# Mutations in a minibinder against a Bacillota glycoside hydrolase

The target was a glycoside hydrolase from Bacillota, possibly a single domain of it.

Target sequence: MISIAKRYMGVHYVFGGSSPSGFDCSGFTMFVFDKMGINLPHTAAGQATLGQSVPKSELQKGDLVFFETYKPGISHVGIYIGEGKFIHASSSKGITVTALSESYYAARYVGATRIIN

Starting binder: NNLSRAQRKARRRRKLRAFRREMERTGSAEEAYAKMLRLVKRGFTEAEQHPLFDGMHLMAEEFVAAQAAARR

Here is the predicted structure of the unmutated complex.
């Protein structure tokens, strides 16, 4: 799964996008999980209702990580890739790797879920 | 850049108004977002970009919802 996600590093952010021609946050996670045979909804909040809740201290590679960003409630999502980092669709950088400790995301972290064991 | 806090807020508000106008002109949140994204990346620091993109996302969702309601 992580190797699939990393193939798309640098792909542009597209509002409403869910393909390699451009992704938004939940469109990227939906696309990657589709390659694993798993259907996710195209909203971050919808994805957060799936799988099992995971404490931040127990994150494993492939866990979905969720943030409250542009609106109240869960509004951003990425994939944990280990070493305190996640891969996600960023407006500023497209598909990129960001540290969970980066101040913007650290302040907005909500939780995580594990869909694939 | 030596802009005051008030001047930065005004600059952000002007950019968000420009984004709304672009969505209205094109009828497309996707096209307007893509155009404005390029301008914001060139014209603002990474820290300034976060609140701009947050505002643009919210406005784009509202625009799309309004379009869907109008078609009903």
């Amino acid at each position: 799964m992580i190797s699939i996600a990393k193939r798309y590093m640098g792909v542009h952010y597209v509002f409403g996008g869910s393909s390699p021609s451009g992704f938004d946050c939940s469109g990227f996670t939906m696309f990657v999980f589709d390659k694993m045979g798993i259907n996710l909804p195209h909203t971050a909040a919808g994805q957060a209702t799936l799988g099992q809740s995971v404490p931040k201290s127990e994150l494993q590679k492939g866990d979905l990580v969720f943030f409250e960003t542009y609106k109240p409630g869960i509004s951003h999502v990425g994939i944990y890739i280990g070493e305190g980092k996640f891969i996600h669709a960023s407006s500023s950088k497209g598909i990129t790797v960001t540290a969970l400790s980066e101040s913007y995301y650290a302040a907005r972290y909500v939780g995580a879920t594990r869909i694939i064991n | 850049n030596n802009l005051s806090r008030a001047q930065r807020k005004a600059r952000r508000r002007r950019k968000l108004r420009a984004f709304r106008r672009e969505m209205e002109r094109t009828g497309s949140a996707e096209e307007a977002y893509a155009k404005m994204l390029r301008l914001v990346k060139r014209g603002f620091t990474e820290a300034e970009q976060h609140p701009l993109f947050d505002g643009m996302h919210l406005m784009a969702e509202e625009f799309v919802a309004a379009q869907a309601a109008a078609r009903r």

All structures and binding outcomes here were predicted by computation, and none was measured.

## Trial 1: E46Y

Binder Glu46, in helix 3, formed a salt bridge with target Lys93. With tyrosine there, predicted binding was weaker than for the starting design. The variant could not be placed reliably on the target, leaving the cause unclear.

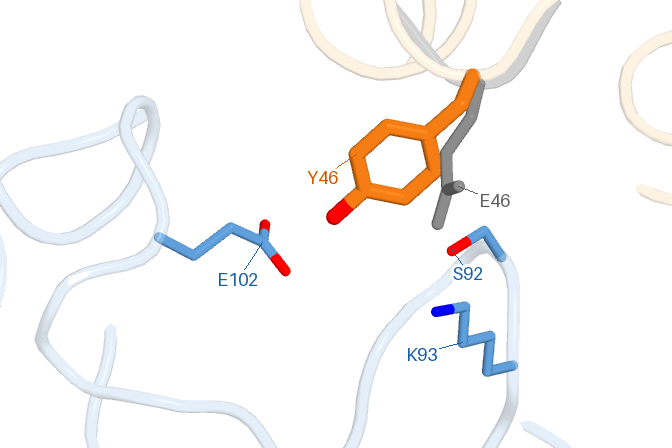
E46Y laid onto the earlier pose near target Ser92, Lys93 and Glu102, with the old side chain gray, the new one orange and target residues blue. Only one of the repeated predictions is pictured each time, with dashes for its possible hydrogen bonds; some don't hold up in repeat predictions, and the text doesn't count them.

## Trial 2: A60Y

Binder Ala60, in helix 3, rested against target Phe15. Tyrosine was computed to be unfavorable. No dependable pose emerged, but a large ring may not fit where a methyl group had sufficed.

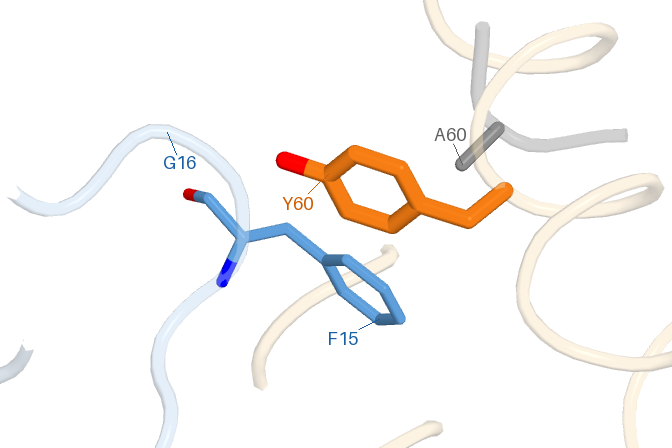
A60Y with target Phe15 and Gly16.

## Trial 3: L37Q

Binder Leu37, in helix 2, lay against target Ser91. Glutamine made predicted binding much stronger, and the variant became the running best. Gln37 hydrogen-bonded to the backbone of target Tyr13 and Ser91. Its amide probably satisfied polar groups on these loops, which leucine's hydrocarbon could only cover.

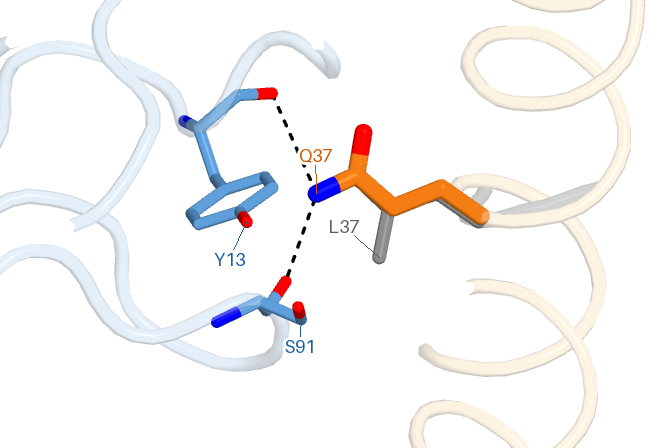
L37Q with target Tyr13 and Ser91.

## Trial 4: Y33W

Binder Tyr33, in helix 2, contacted target Tyr13 and Phe15 and hydrogen-bonded to Ser91. The tryptophan variant scored far below the running best. Its placement was uncertain, though the missing hydroxyl and bulkier ring were both plausible causes.

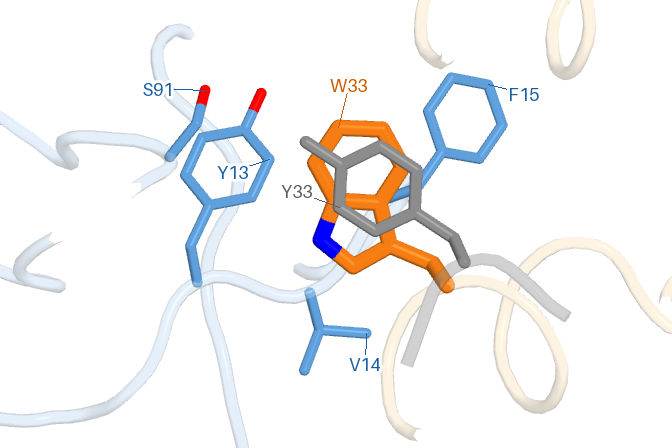
Y33W with target Tyr13, Val14, Phe15 and Ser91.

## Trial 5: H50M

In helix 3, binder His50 leaned on target Tyr104. Methionine gave a poorer predicted binder, although it reached both Tyr104 and Tyr105 on the target. A flat, polar ring may suit these tyrosines better than a flexible chain does.

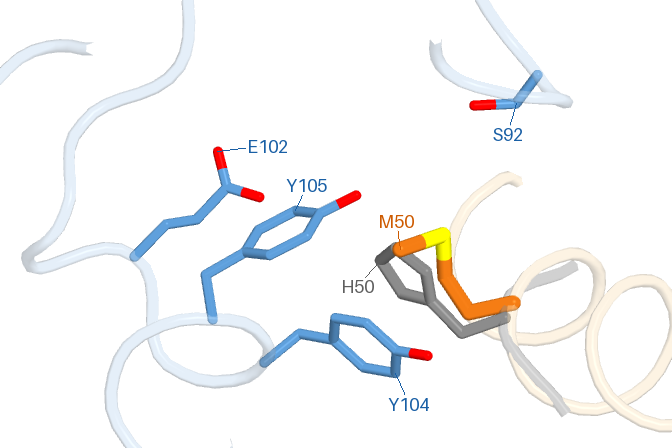
H50M with target Ser92, Glu102, Tyr104 and Tyr105.

## Trial 6: H57Y

Binder His57, in helix 3, sat among target Tyr13, Phe15 and Tyr70 and hydrogen-bonded to Tyr13. The mutation was predicted to be strongly deleterious. Tyr57 kept those aromatic neighbors but bonded to target Asp24 instead of Tyr13, suggesting that the site favored histidine's smaller ring and bonding geometry.

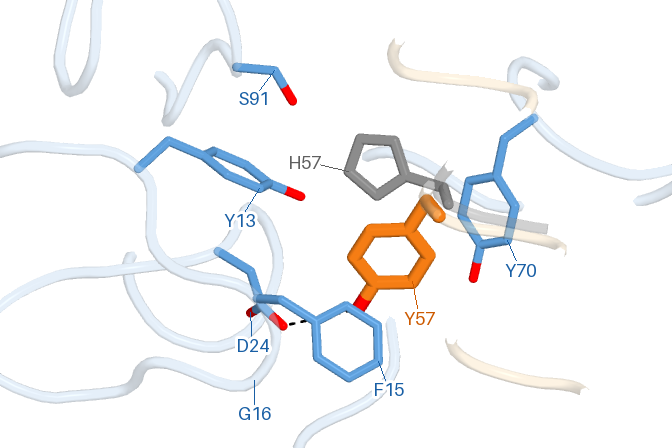
H57Y with target Tyr13, Phe15, Asp24 and Tyr70.

## Trial 7: E30D

Binder Glu30, in helix 2, touched target Val14. Shortening it to aspartate left predicted binding much weaker. Asp30 contacted target Val14 and Phe15 and bonded to the Phe15 backbone. However, binder Tyr33 lost its packing against target Tyr13, Gln37 its bond to that residue's backbone, and Phe53 its contact with target Ser91. The shorter side chain may have gained its bond by shifting the binder.

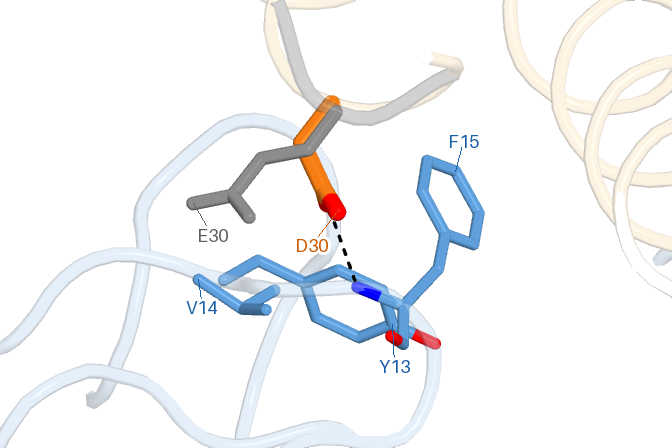
E30D with target Tyr13, Val14 and Phe15, the old binder laid onto the new pose.

## Trial 8: A60L

Binder Ala60, which touched target Phe15, was changed to leucine. This variant scored below the running best. Leu60 still met Phe15, and binder Glu61 gained packing against target Lys71, but binder His57 lost target Tyr13 and binder Glu30 lost target Val14. Extra bulk here probably displaced other parts of the interface.

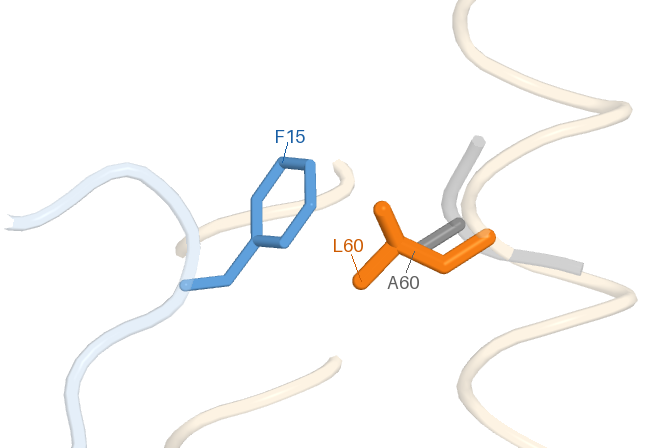
A60L with target Phe15.

## Trial 9: Q37S, E46F and F53Q

Binder Gln37 bonded to the backbone of target Tyr13 and Ser91, Glu46 paired with target Lys93, and Phe53 in helix 3 covered target Ser91 and Ser92. Together, the mutations were computed to be highly unfavorable. None of the new side chains held a lasting contact with the target. Losing hold of the Ser91 loop likely mattered, but no single mutation could be blamed.

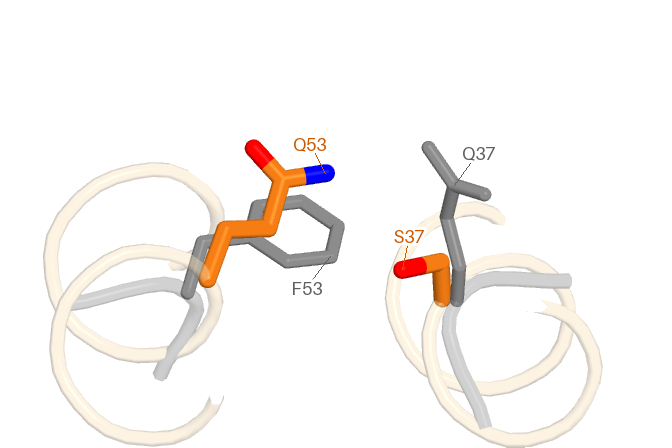
Q37S and F53Q, with the old binder laid onto the new pose.

## Trial 10: E46Y

Binder Glu46, still paired with target Lys93, was changed to tyrosine in the design carrying L37Q. Predicted binding was stronger, making this the running best. Tyr46 lay across target Ser92, Lys93 and Glu102, and that broader contact apparently outweighed the salt bridge. Only Gln37 distinguished this variant from that of trial 1, so it may have steadied a pose that tyrosine could exploit.

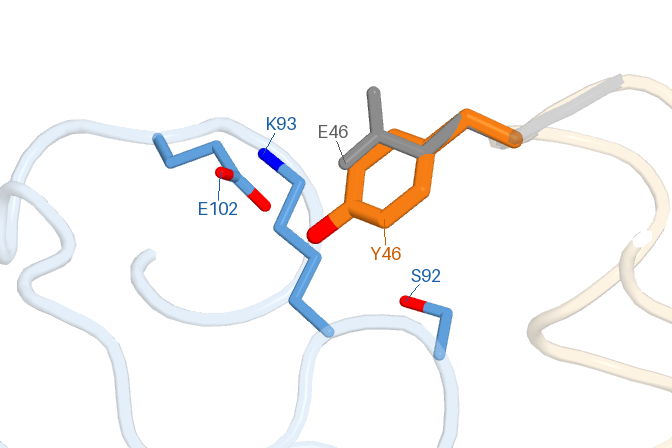
E46Y with target Ser92, Lys93 and Glu102.

## Trial 11: V40I

Binder Val40, in helix 2, had no persistent contact with the target. Isoleucine produced a much poorer predicted binder. It made no lasting contact either, so the interface did not explain the result.

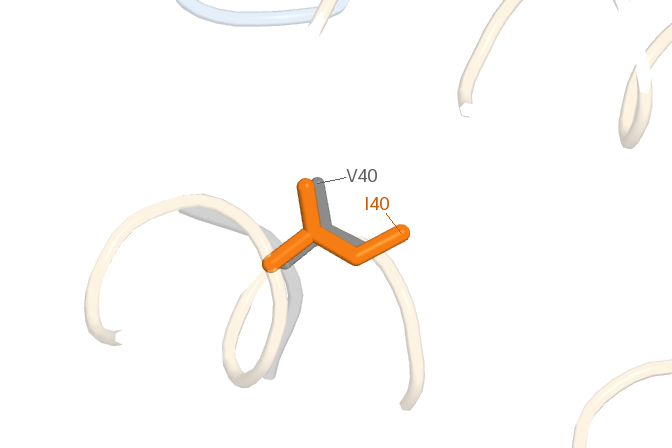
V40I, with no target residue close enough to draw.

## Trial 12: D54Y

Binder Asp54, in helix 3, touched target Tyr70 and hydrogen-bonded to Tyr104. Tyrosine was predicted to be strongly deleterious. No trustworthy pose resulted, but the ring may have crowded the site while removing a short hydrogen-bond acceptor.

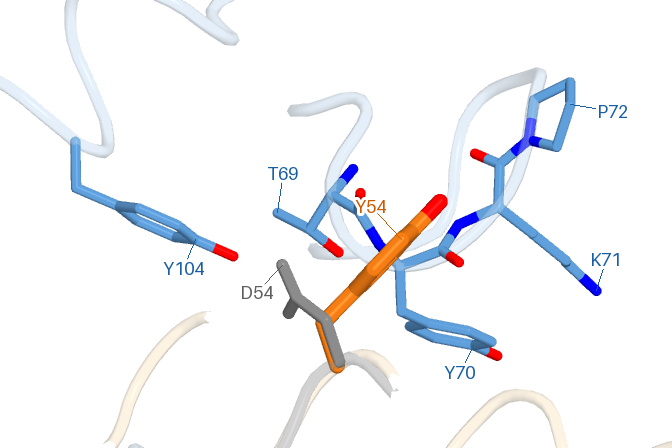
D54Y laid onto the earlier pose near target Thr69, Tyr70, Lys71 and Tyr104.

## Trial 13: Q37E, K41N and H50L

In the running best, binder Gln37 bonded to the target Ser91 backbone, Lys41 in helix 2 touched target Ser92, and His50 met target Tyr104 and Tyr105. The combination scored far below that design and had no well-defined placement. Charged glutamate cannot donate hydrogen bonds as glutamine does, which may have contributed, but the mutations' effects could not be separated.

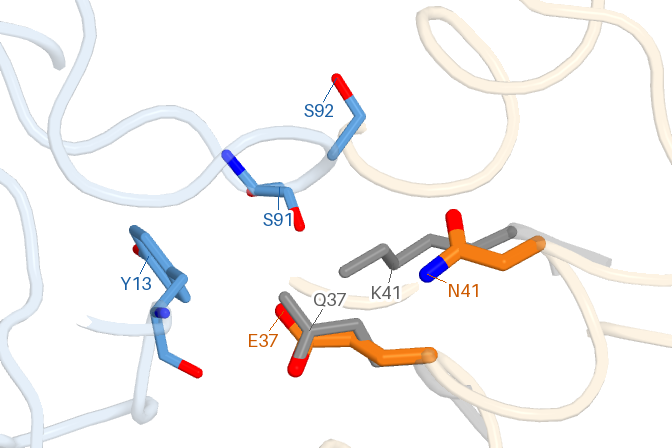
Q37E and K41N laid onto the earlier pose near target Tyr13, Ser91 and Ser92.

## Trial 14: Y33W

With Tyr46 in place, binder Tyr33 still contacted target Tyr13 and Phe15 and bonded to Ser91. Tryptophan again made predicted binding much weaker. Trp33 kept the aromatic contacts but lacked the Ser91 bond, pointing to the tyrosine hydroxyl as the likely missing piece.

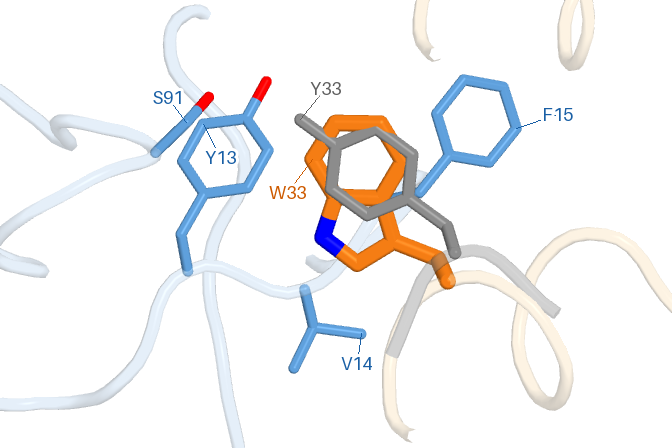
Y33W with target Tyr13, Val14, Phe15 and Ser91.

## Trial 15: Q49A

Binder Gln49, in helix 3, only grazed target Ser92. Alanine was computed to be highly unfavorable, and the binder's position became uncertain. So faint a contact did not account for so large an effect.

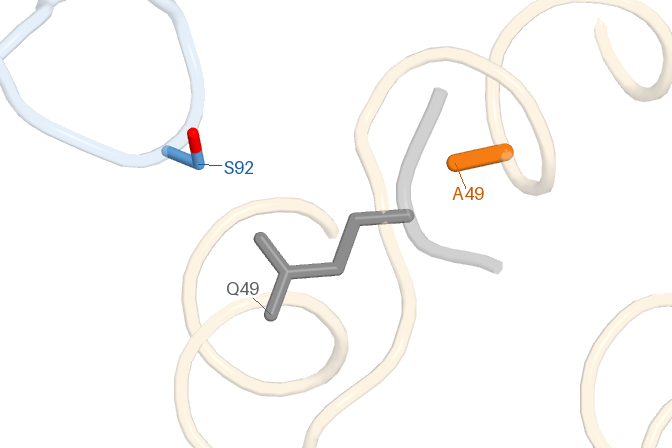
Q49A laid onto the earlier pose near target Ser92.

## Trial 16: E30R, G43T and E62Q

Binder Glu30 touched target Val14, while Gly43 in helix 2 and Glu62 in helix 3 had no consistent target partner. The variant was a better predicted binder and became the running best. Arg30 kept target Val14 and bonded to the backbone of Phe15 and Gly16, whereas binder Thr43 and Gln62 gained no stable contact. Binder Glu61 traded packing against target Phe15 for Lys71. Arginine's long reach to backbone carbonyls may have helped, although no variant isolated it.

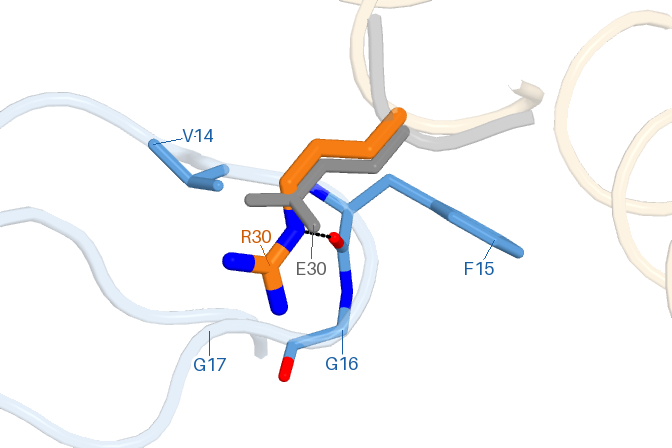
E30R with target Val14, Phe15, Gly16 and Gly17.

## The design with E30R, L37Q, G43T, E46Y and E62Q

The best design overall came from trial 16. It scored far above the start, and its interface was predicted with confidence.

Final binder: NNLSRAQRKARRRRKLRAFRREMERTGSAREAYAKMQRLVKRTFTYAEQHPLFDGMHLMAEQFVAAQAAARR

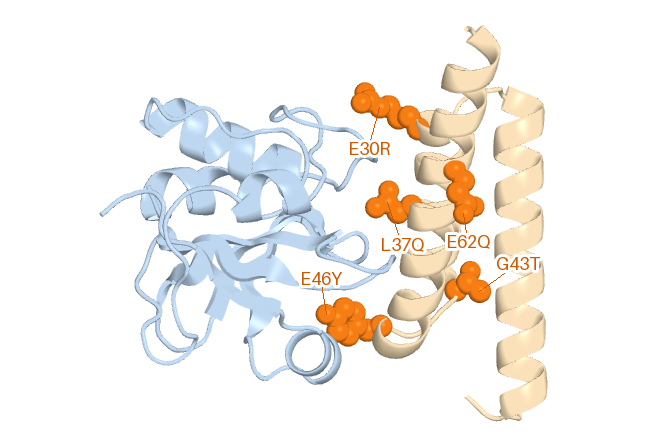
The whole final complex, with the target pale blue, the binder pale orange and side chains that differ from the start as orange spheres.

## What this target wants from a binder

The predictions favored a binder that packed against the target's aromatic residues and hydrogen-bonded to its loop backbones. In binder helix 2, that meant glutamine at 37 to bridge the backbone of target Tyr13 and Ser91, and tyrosine at 33 to combine ring packing with a bond to Ser91. A long side chain suited position 30, with arginine supported only in combination.

In helix 3, they favored histidine at 57 among target Tyr13, Phe15 and Tyr70, histidine at 50 and aspartate at 54 beside target Tyr104, and a small residue at 60 against target Phe15. Tyrosine at 46 was favored only once Gln37 was present. Binder Ala29, Lys41, Phe53 and Glu61 also lined the modelled interface but were never changed alone.

The predictions disfavored added bulk at 33, 54, 57 and 60, aspartate at 30 and methionine at 50. They also favored keeping binder Val40 and Gln49, although those made little or no target contact when tested.